# Fitting a nanobody to the strands and loops of a DUF1579 protein

The surface this nanobody covers is made mostly of β-strands, with aromatic and other nonpolar side chains among charged ones, and it extends onto neighbouring loops. It belongs to a DUF1579 domain-containing protein from Hyphomicrobiales. All the structures and binding outcomes here come from computation, and none has been measured.

Target sequence: MDGPDHLGEPVGAPMSETRWTTGRGKLGFLNPLLGQWHHEGGAGAERFSCTRTFDKVLGGKYVELIADWSLGAGKTYQEKCLFGADKDGVVRFWSFTSDGKRSEGWLSAAPEIAPDAICFEADMDMGRARQVYWPGPGDAIMWAVESRNKAGWKRFVDHVYRPV

Starting nanobody: QVQLVESGGGLVQAGGSLRLSCAASGFTSNSIATGWYRQAPGKEREFVAAILYYPGLTYYADSVKGRFTISRDNAKNTVYLQMNSLKPEDTAVYYCAVATDSDVRRPSSYGYWGQGTQVTVSS

Modelled complex:
């Protein structure tokens, strides 16, 4: 009896575990992120939101992220990112932002956050950074951005994204 | 190494406006934000506003919310503080600083500080 509460899912297992299922191929580990996700935060003059949309593109050879930020007072910030394998088969990302900058990074791990976390690192002008996604409560996904210092990773952005 | 130069300070009547600039050059590892602090005579240096470089999130002290706006010119590594509806209690030396740690509201998170620019608001 795996589902005693009539929900069709194992009630004892969080919904995020059931949704956090990898697919086939080099990019199958990104399947839990596919879809459209929304976060709102801040208040008053600090109010902001972001919609993150992940899609398979270019014949499934890449996953595309479009991140649309609303930063308040009519200000926006947009990121377009491709995840894929490079010529040597190494999974990485290439990112372009609406401030005219670009960056790239590589697949990494963050088991101290969650064993199935999806993590990418990059060397930025501001130093080493990482973005980490992991299962959130219910059908949400967690997202954090962290910077590396002498003491380890320090989180400076931490959002809960809900499906749209 | 990081060098920070503030400008735009001066004397202004209450209700007026000023725009402060912080020109930054030479970033080190772990530089994640620019903040503005101010210090009135005989008082502790206090947080005014900060902006994260990615994704551009902003933070404000309660005393300035709705009146001050922090922004960044991404092409020039320049951060601005637009100060509107100025009050005599806004009189202080204003410092820009670059954060190297995640708690942008704490002075100890800031590893590099400018020389300061005087703002004086007369009634």
């Amino acid at each position: 009896m795996d589902g005693p509460d009539h929900l069709g899912e194992p009630v004892g297992a969080p919904m995020s575990e059931t949704r956090w299922t990898t697919g086939r191929g080099k990019l199958g580990f990104l399947n839990p992120l596919l879809g459209q996700w929304h976060h709102e935060g801040g208040a008053g003059a600090e109010r902001f939101s972001c919609t993150r949309t992940f899609d398979k593109v270019l014949g499934g050879k890449y996953v595309e992220l479009i991140a649309d930020w609303s930063l308040g007072a009519g200000k926006t910030y947009q990121e377009k990112c491709l995840f894929g394998a490079d010529k040597d088969g190494v999974v990485r990302f290439w990112s372009f932002t609406s401030d005219g900058k670009r960056s790239e990074g590589w697949l990494s791990a963050a088991p101290e956050i969650a064993p199935d976390a999806i993590c990418f690192e990059a060397d930025m002008d501001m130093g080493r950074a990482r973005q980490v996604y992991w299962p959130g409560p219910g059908d949400a996904i967690m997202w954090a951005v962290e910077s590396r210092n002498k003491a380890g990773w320090k989180r400076f952005v931490d959002h809960v994204y809900r499906p749209v | 190494q990081v060098q920070l130069v503030e400008s735009g300070g001066g004397l202004v009547q209450a209700g007026g406006s000023l725009r402060l600039s912080c020109a930054a050059s030479g970033f080190t590892s772990n530089s994640i934000a620019t903040g503005w602090y101010r210090q009135a005579p005989g008082k502790e240096r206090e947080f005014v506003a900060a902006i994260l470089y990615y994704p551009g999130l902003t933070y404000y002290a309660d005393s300035v919310k709705g009146r001050f706006t922090i922004s960044r010119d991404n092409a020039k590594n320049t951060v601005y503080l637009q100060m509107n509806s100025l009050k005599p209690e806004d009189t202080a030396v204003y410092y820009c600083a670059v954060a190297t740690d995640s708690d942008v509201r704490r002075p100890s998170s800031y590893g590099y500080w400018g020389q300061g620019t005087q703002v004086t608001v007369s009634s």

At the start, the binder's CDR1 lies against target M126, N149 and F156. CDR2 meets a patch that includes target F48, W69, Y77 and W143, while CDR3 reaches target E46, R155 and F156. Each candidate is made from the best design so far, which I call the template, and is compared with it.

## CDR3 and the far end of CDR2

Against the template, S102T in CDR3 likely wins on predicted binding. The binder's serine hydrogen-bonds to the backbone of target R155 and rests on F156. Threonine gives up that bond but lies along target K154, R155 and F156, so its extra methyl group may provide a closer fit to this strand. S102T is carried forward.

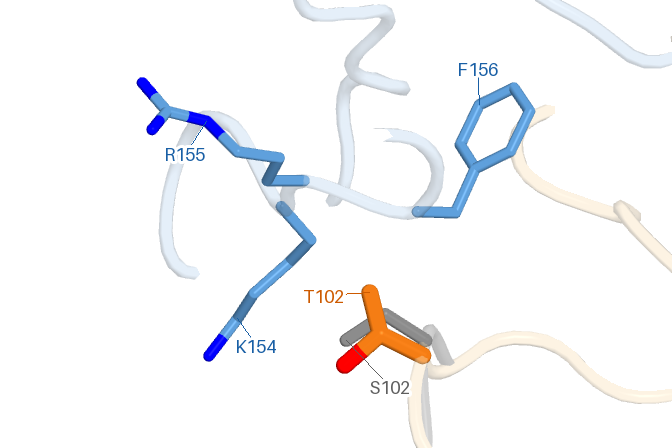
S102T beside target K154, R155 and F156, with the old side chain in gray, the new one in orange and target residues in blue. Throughout, dashed lines are the polar contacts of just the one model drawn; the description keeps to bonds found in a majority of the models.

T58F in CDR2 appears to impair predicted binding severely. The original threonine only grazes target E46, and with phenylalanine the binder cannot be placed reliably. So slight a contact does not explain the loss, although a large ring may be hard to accommodate here.

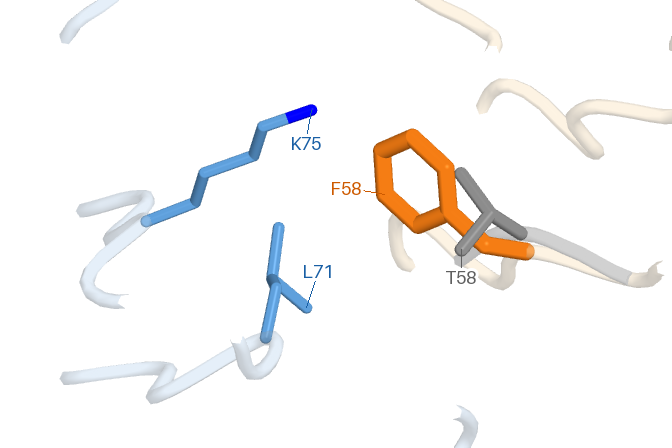
T58F laid onto the template's pose, with target L71 and K75.

## CDR1 at position 30

With N30L, the candidate is predicted to underperform the template. Binder N30 makes a backbone-to-backbone hydrogen bond with target M126, whereas leucine simply leans against that residue. Binder S31 also loses its backbone bond to M126, and framework N74 comes away from target D99. A side-chain replacement can evidently disturb main-chain pairing, perhaps by shifting the loop.

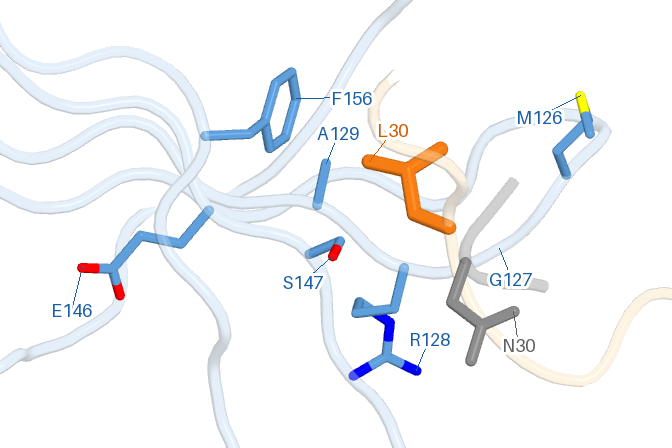
N30L among target residues including M126, G127, S147 and F156.

Judged against the template, N30Y confers about the same predicted binding. The backbone bond from this position to target M126 disappears again, but tyrosine settles against target R148 and N149. That new contact may repay the loss in a way leucine's does not. The template keeps N30.

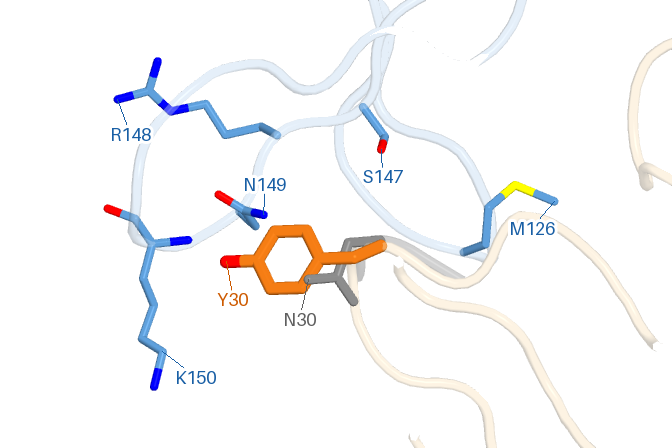
N30Y with target M126, S147, R148, N149 and K150.

## CDR3 along the target strand

Against the template, T102R likely loses on predicted binding. Arginine stays on target F156 and forms a salt bridge with D158, but leaves threonine's other partners, K154 and R155. Elsewhere, binder S31 loses its backbone bond to target M126, and binder L52 and N74 part from target F156 and D99, respectively. The new charge pair seems too little to offset this wider loosening.

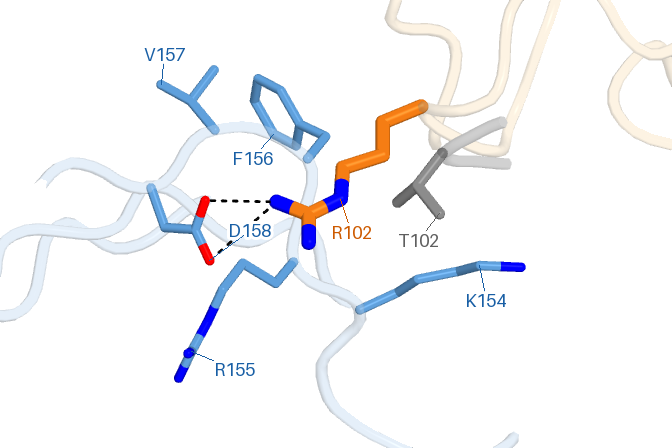
T102R alongside the target stretch from K154 to D158.

## The middle of CDR2

Y53R appears to weaken modelled binding sharply. In this template, binder Y53 rests against target M126, and the arginine version yields no dependable arrangement of the complex. A flexible, charged side chain may be a poor substitute for a ring beside methionine, but there are no new contacts to check that against.

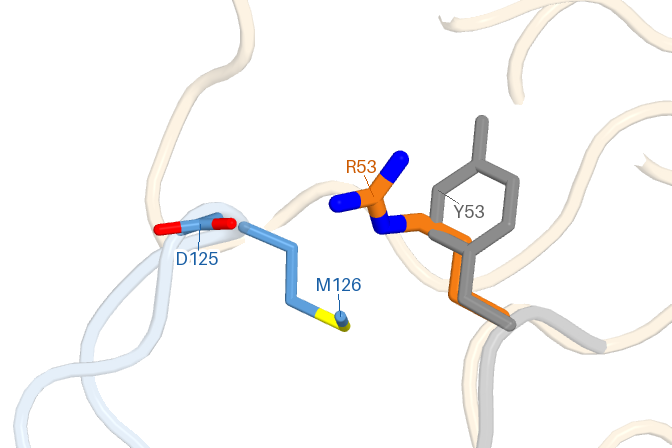
Y53R superimposed on the template's pose, near target D125 and M126.

The P55A candidate is predicted to fall far short of the template. Binder P55 nestles against target W69 and Y77, while alanine leaves the binding geometry uncertain. Proline both fits well against aromatic faces and restricts its own backbone, and either property could be what is missed.

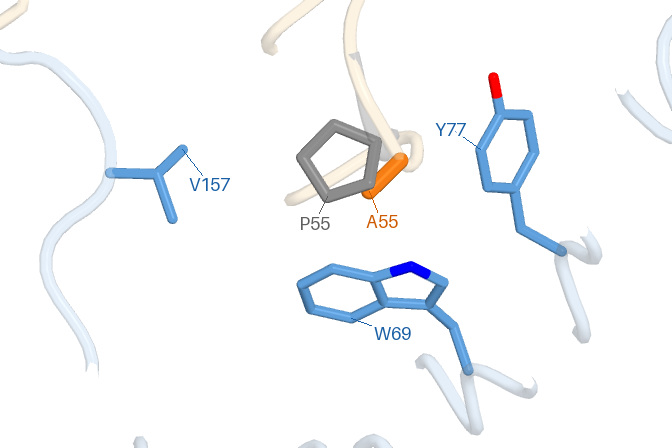
P55A placed on the template's pose, with target W69, Y77 and V157.

## CDR3 at position 104

Judged against the template, V104L confers improved predicted binding. Neither valine nor leucine touches the target consistently, and binder S31 even loses its backbone bond to target M126. The contacts do not explain this gain. V104L joins S102T in the template.

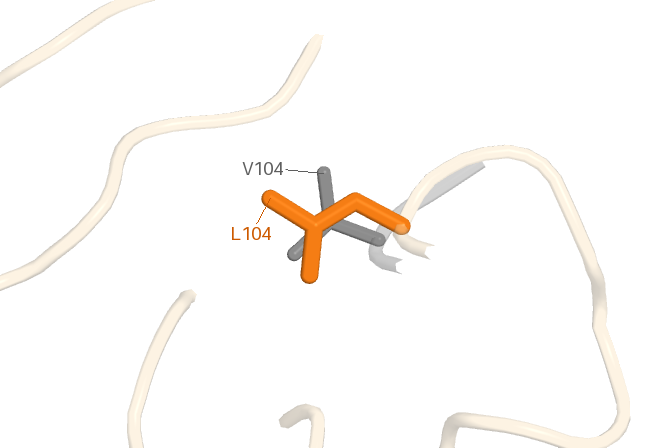
V104L, with no target residue near enough to be drawn.

## CDR1 and the target loop at D125

Against the template, the pair S29K and S31R likely wins on predicted binding. Both serines only brush target M126. The new K29 lies along target D123, M124 and D125 and makes a backbone hydrogen bond to D125, while R31 forms a salt bridge with D125 and rests on M126.

Their neighbours join in: binder F27 now touches target D125, and T28 hydrogen-bonds to it through both backbone and side chain, although binder Y54 loses contact with target V145. Long, positive side chains plausibly suit this mix of aspartates and methionines, offering opposite charge to the former and nonpolar stems to the latter. This candidate cannot separate the two replacements, and both are carried forward.

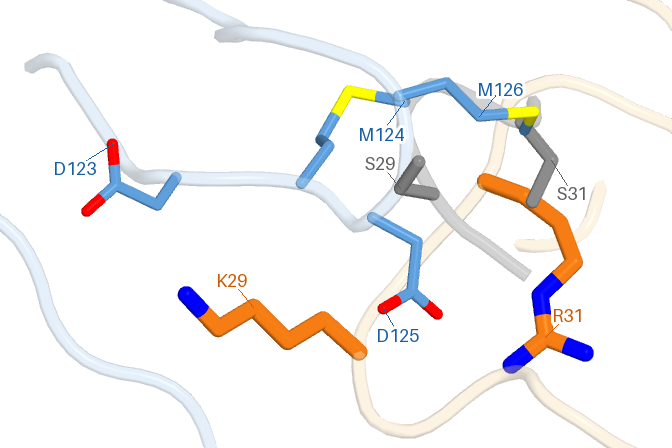
S29K and S31R with target D123, M124, D125 and M126, the old binder laid onto the new pose.

R31G appears to impair predicted binding. Glycine loses the salt bridge to target D125 and scarcely reaches M126. Binder T28 loses its hydrogen bonds to D125, and binder K29 leaves target M124. Binder N30 regains its backbone bond to target M126 and binder Y54 returns to target V145, but framework R72 also ends up near the like charge of target K101. With K29 still present, the result suggests that R31 contributes in its own right, though glycine's flexibility could add to the loss.

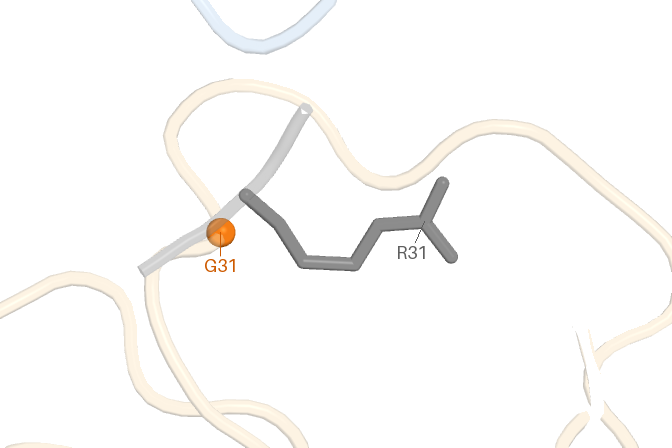
R31G with the old binder laid onto the new pose and no target residue close enough to show.

## CDR2 and CDR1 over the strands

With Y54N, the candidate is expected to trail the template by a wide margin. Binder Y54 fits against target Y77, E79 and W143 and hydrogen-bonds to E79. Asparagine reaches only Y77, which it touches and hydrogen-bonds to. Binder T102 picks up target R155, while binder V98 loses target M126. The site seems to need tyrosine's combination of a broad ring and a hydroxyl that reaches the acid.

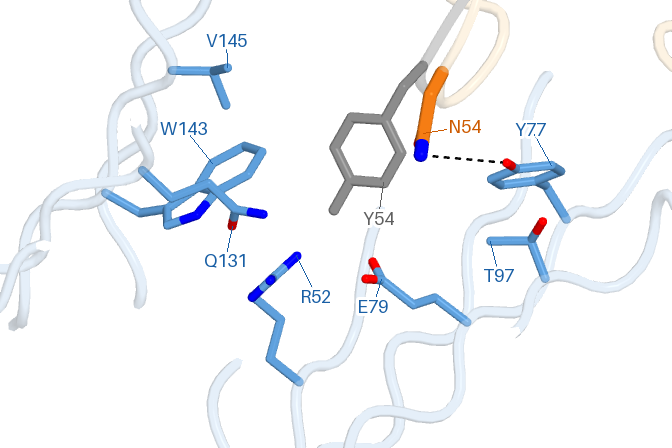
Y54N among target residues including Y77, E79, W143 and V145.

Judged against the template, I32Q confers greatly diminished predicted binding. Isoleucine sits on target S147 and F156, and glutamine keeps F156 while exchanging S147 for M124 and M126. Binder T102 gains target R155, but binder L52 loses F156. Glutamine finds partners, so the likelier problem is a polar amide in largely nonpolar surroundings.

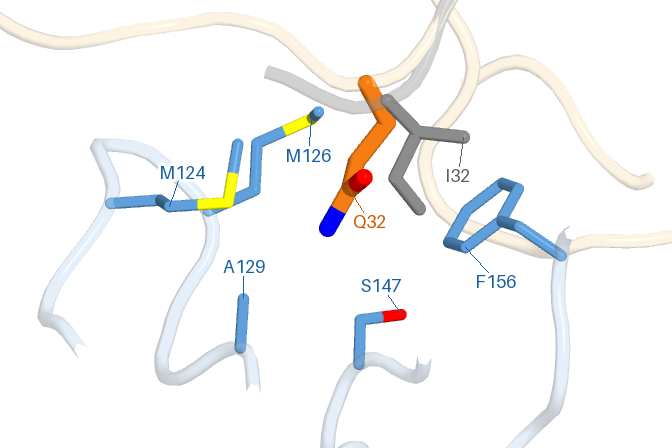
I32Q with target M124, M126, A129, S147 and F156.

Against the template, Y53L likely loses on modelled binding. By now binder Y53 only skims target Y77 and K101, and leucine makes no lasting contact. Binder Y54 no longer fits closely against target E79, and framework R72 and N74 lose their packing against target Y77 and K101, respectively. Since arginine also fares poorly here, the tyrosine may help position the residues around it.

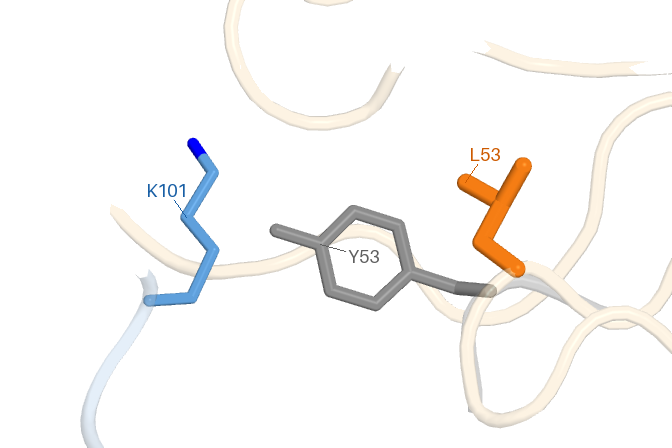
Y53L next to target K101.

## Around target D125 and F156

Together, K29Q and L52F appear to cut predicted binding heavily. In the template, binder K29 follows target D123 to D125 and binder L52 touches target F156. The doubly changed binder has no trustworthy placement. Lost charge in CDR1, added bulk in CDR2 or both could be responsible.

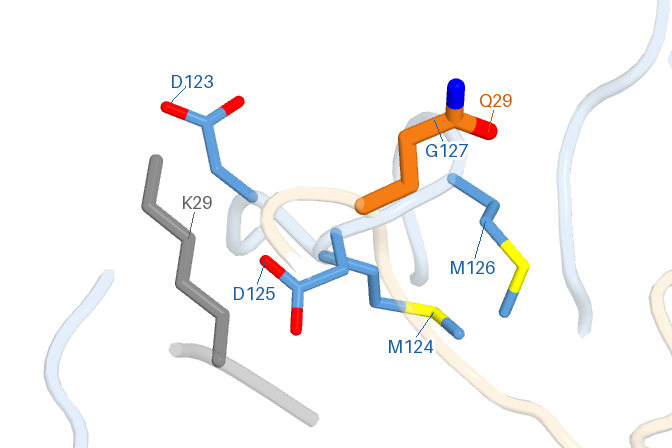
K29Q laid onto the template's pose, beside target D123 through G127.

The K29L candidate is predicted to underperform the template badly. Lysine's contacts with target D123, M124 and D125 give way to a backbone-to-backbone hydrogen bond with G127. Binder T28 loses its bonds to target D125 and binder F27 leaves target M126, though binder Y54 regains target V145. Lysine's reach and charge, which serine and leucine both lack, may keep CDR1 aligned with this acidic stretch.

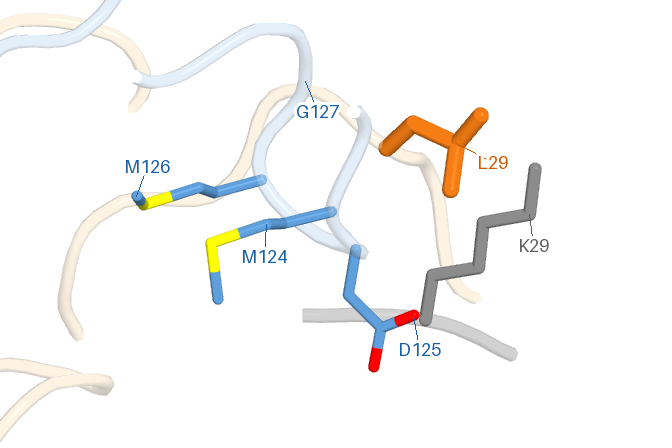
K29L with target M124, D125, M126 and G127, the old binder laid onto the new pose.

Judged against the template, L52E confers much weaker predicted binding. Leucine offers a nonpolar surface to target F156, and with glutamate no convincing complex emerges. Burying a carboxylate against a phenyl ring is generally costly, which is a reasonable guess at the cause.

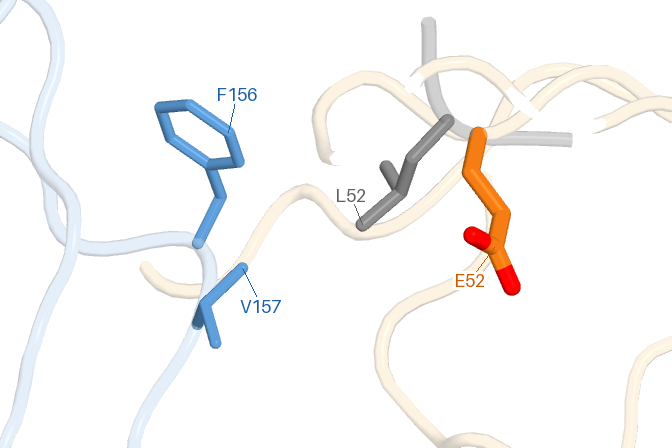
L52E beside target F156 and V157.

Against the template, T102K likely loses heavily on predicted binding. Threonine rests on target K154 and F156, while the lysine version cannot be positioned with any certainty. Taken with T102R, this suggests that a long, positive side chain is ill suited to a spot beside target K154 and R155.

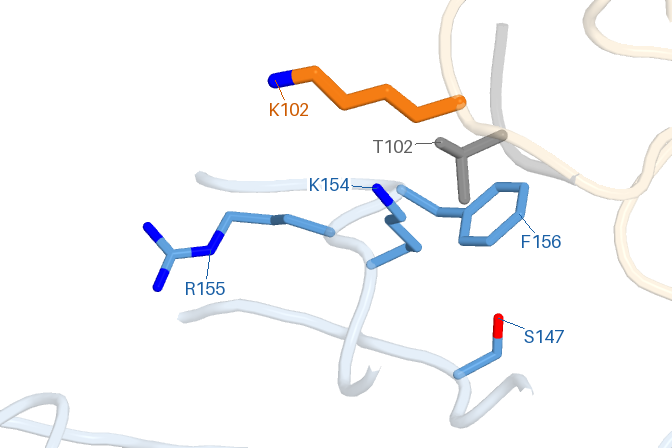
T102K overlaid on the template's pose, with target S147, K154, R155 and F156.

## The whole interface

The best design overall carries S29K, S31R, S102T and V104L. It is predicted to bind far better than the starting nanobody, and its interface is modelled with confidence.

Final sequence: QVQLVESGGGLVQAGGSLRLSCAASGFTKNRIATGWYRQAPGKEREFVAAILYYPGLTYYADSVKGRFTISRDNAKNTVYLQMNSLKPEDTAVYYCAVATDTDLRRPSSYGYWGQGTQVTVSS

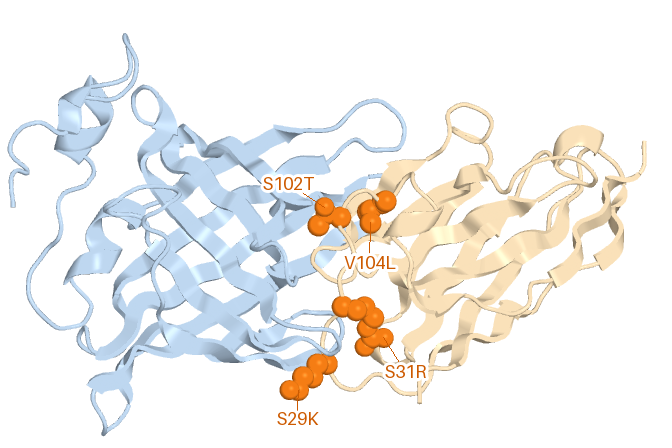
The final complex, with the target in pale blue, the binder in pale orange and the side chains from S29K, S31R, S102T and V104L as orange spheres.

In CDR1, the predictions favor long, positive side chains at binder positions 29 and 31, facing target D123 to M126, with T28 and N30 adding hydrogen bonds to target D125. Over the strands, they favor binder Y54 reaching target E79, binder P55 against target W69 and Y77, and aliphatic residues at binder positions 32 and 52 against target F156. Tyrosine is also preferred at binder position 53, despite its light contact. In CDR3 they favor a compact threonine at 102 and, for reasons the contacts leave open, leucine at 104.

The binder changes they disfavor are polar or charged groups at 32 and 52, long positive side chains at 102, phenylalanine at 58, leucine at 29 or 30, glycine at 31, and loss of the rings at 53, 54 and 55.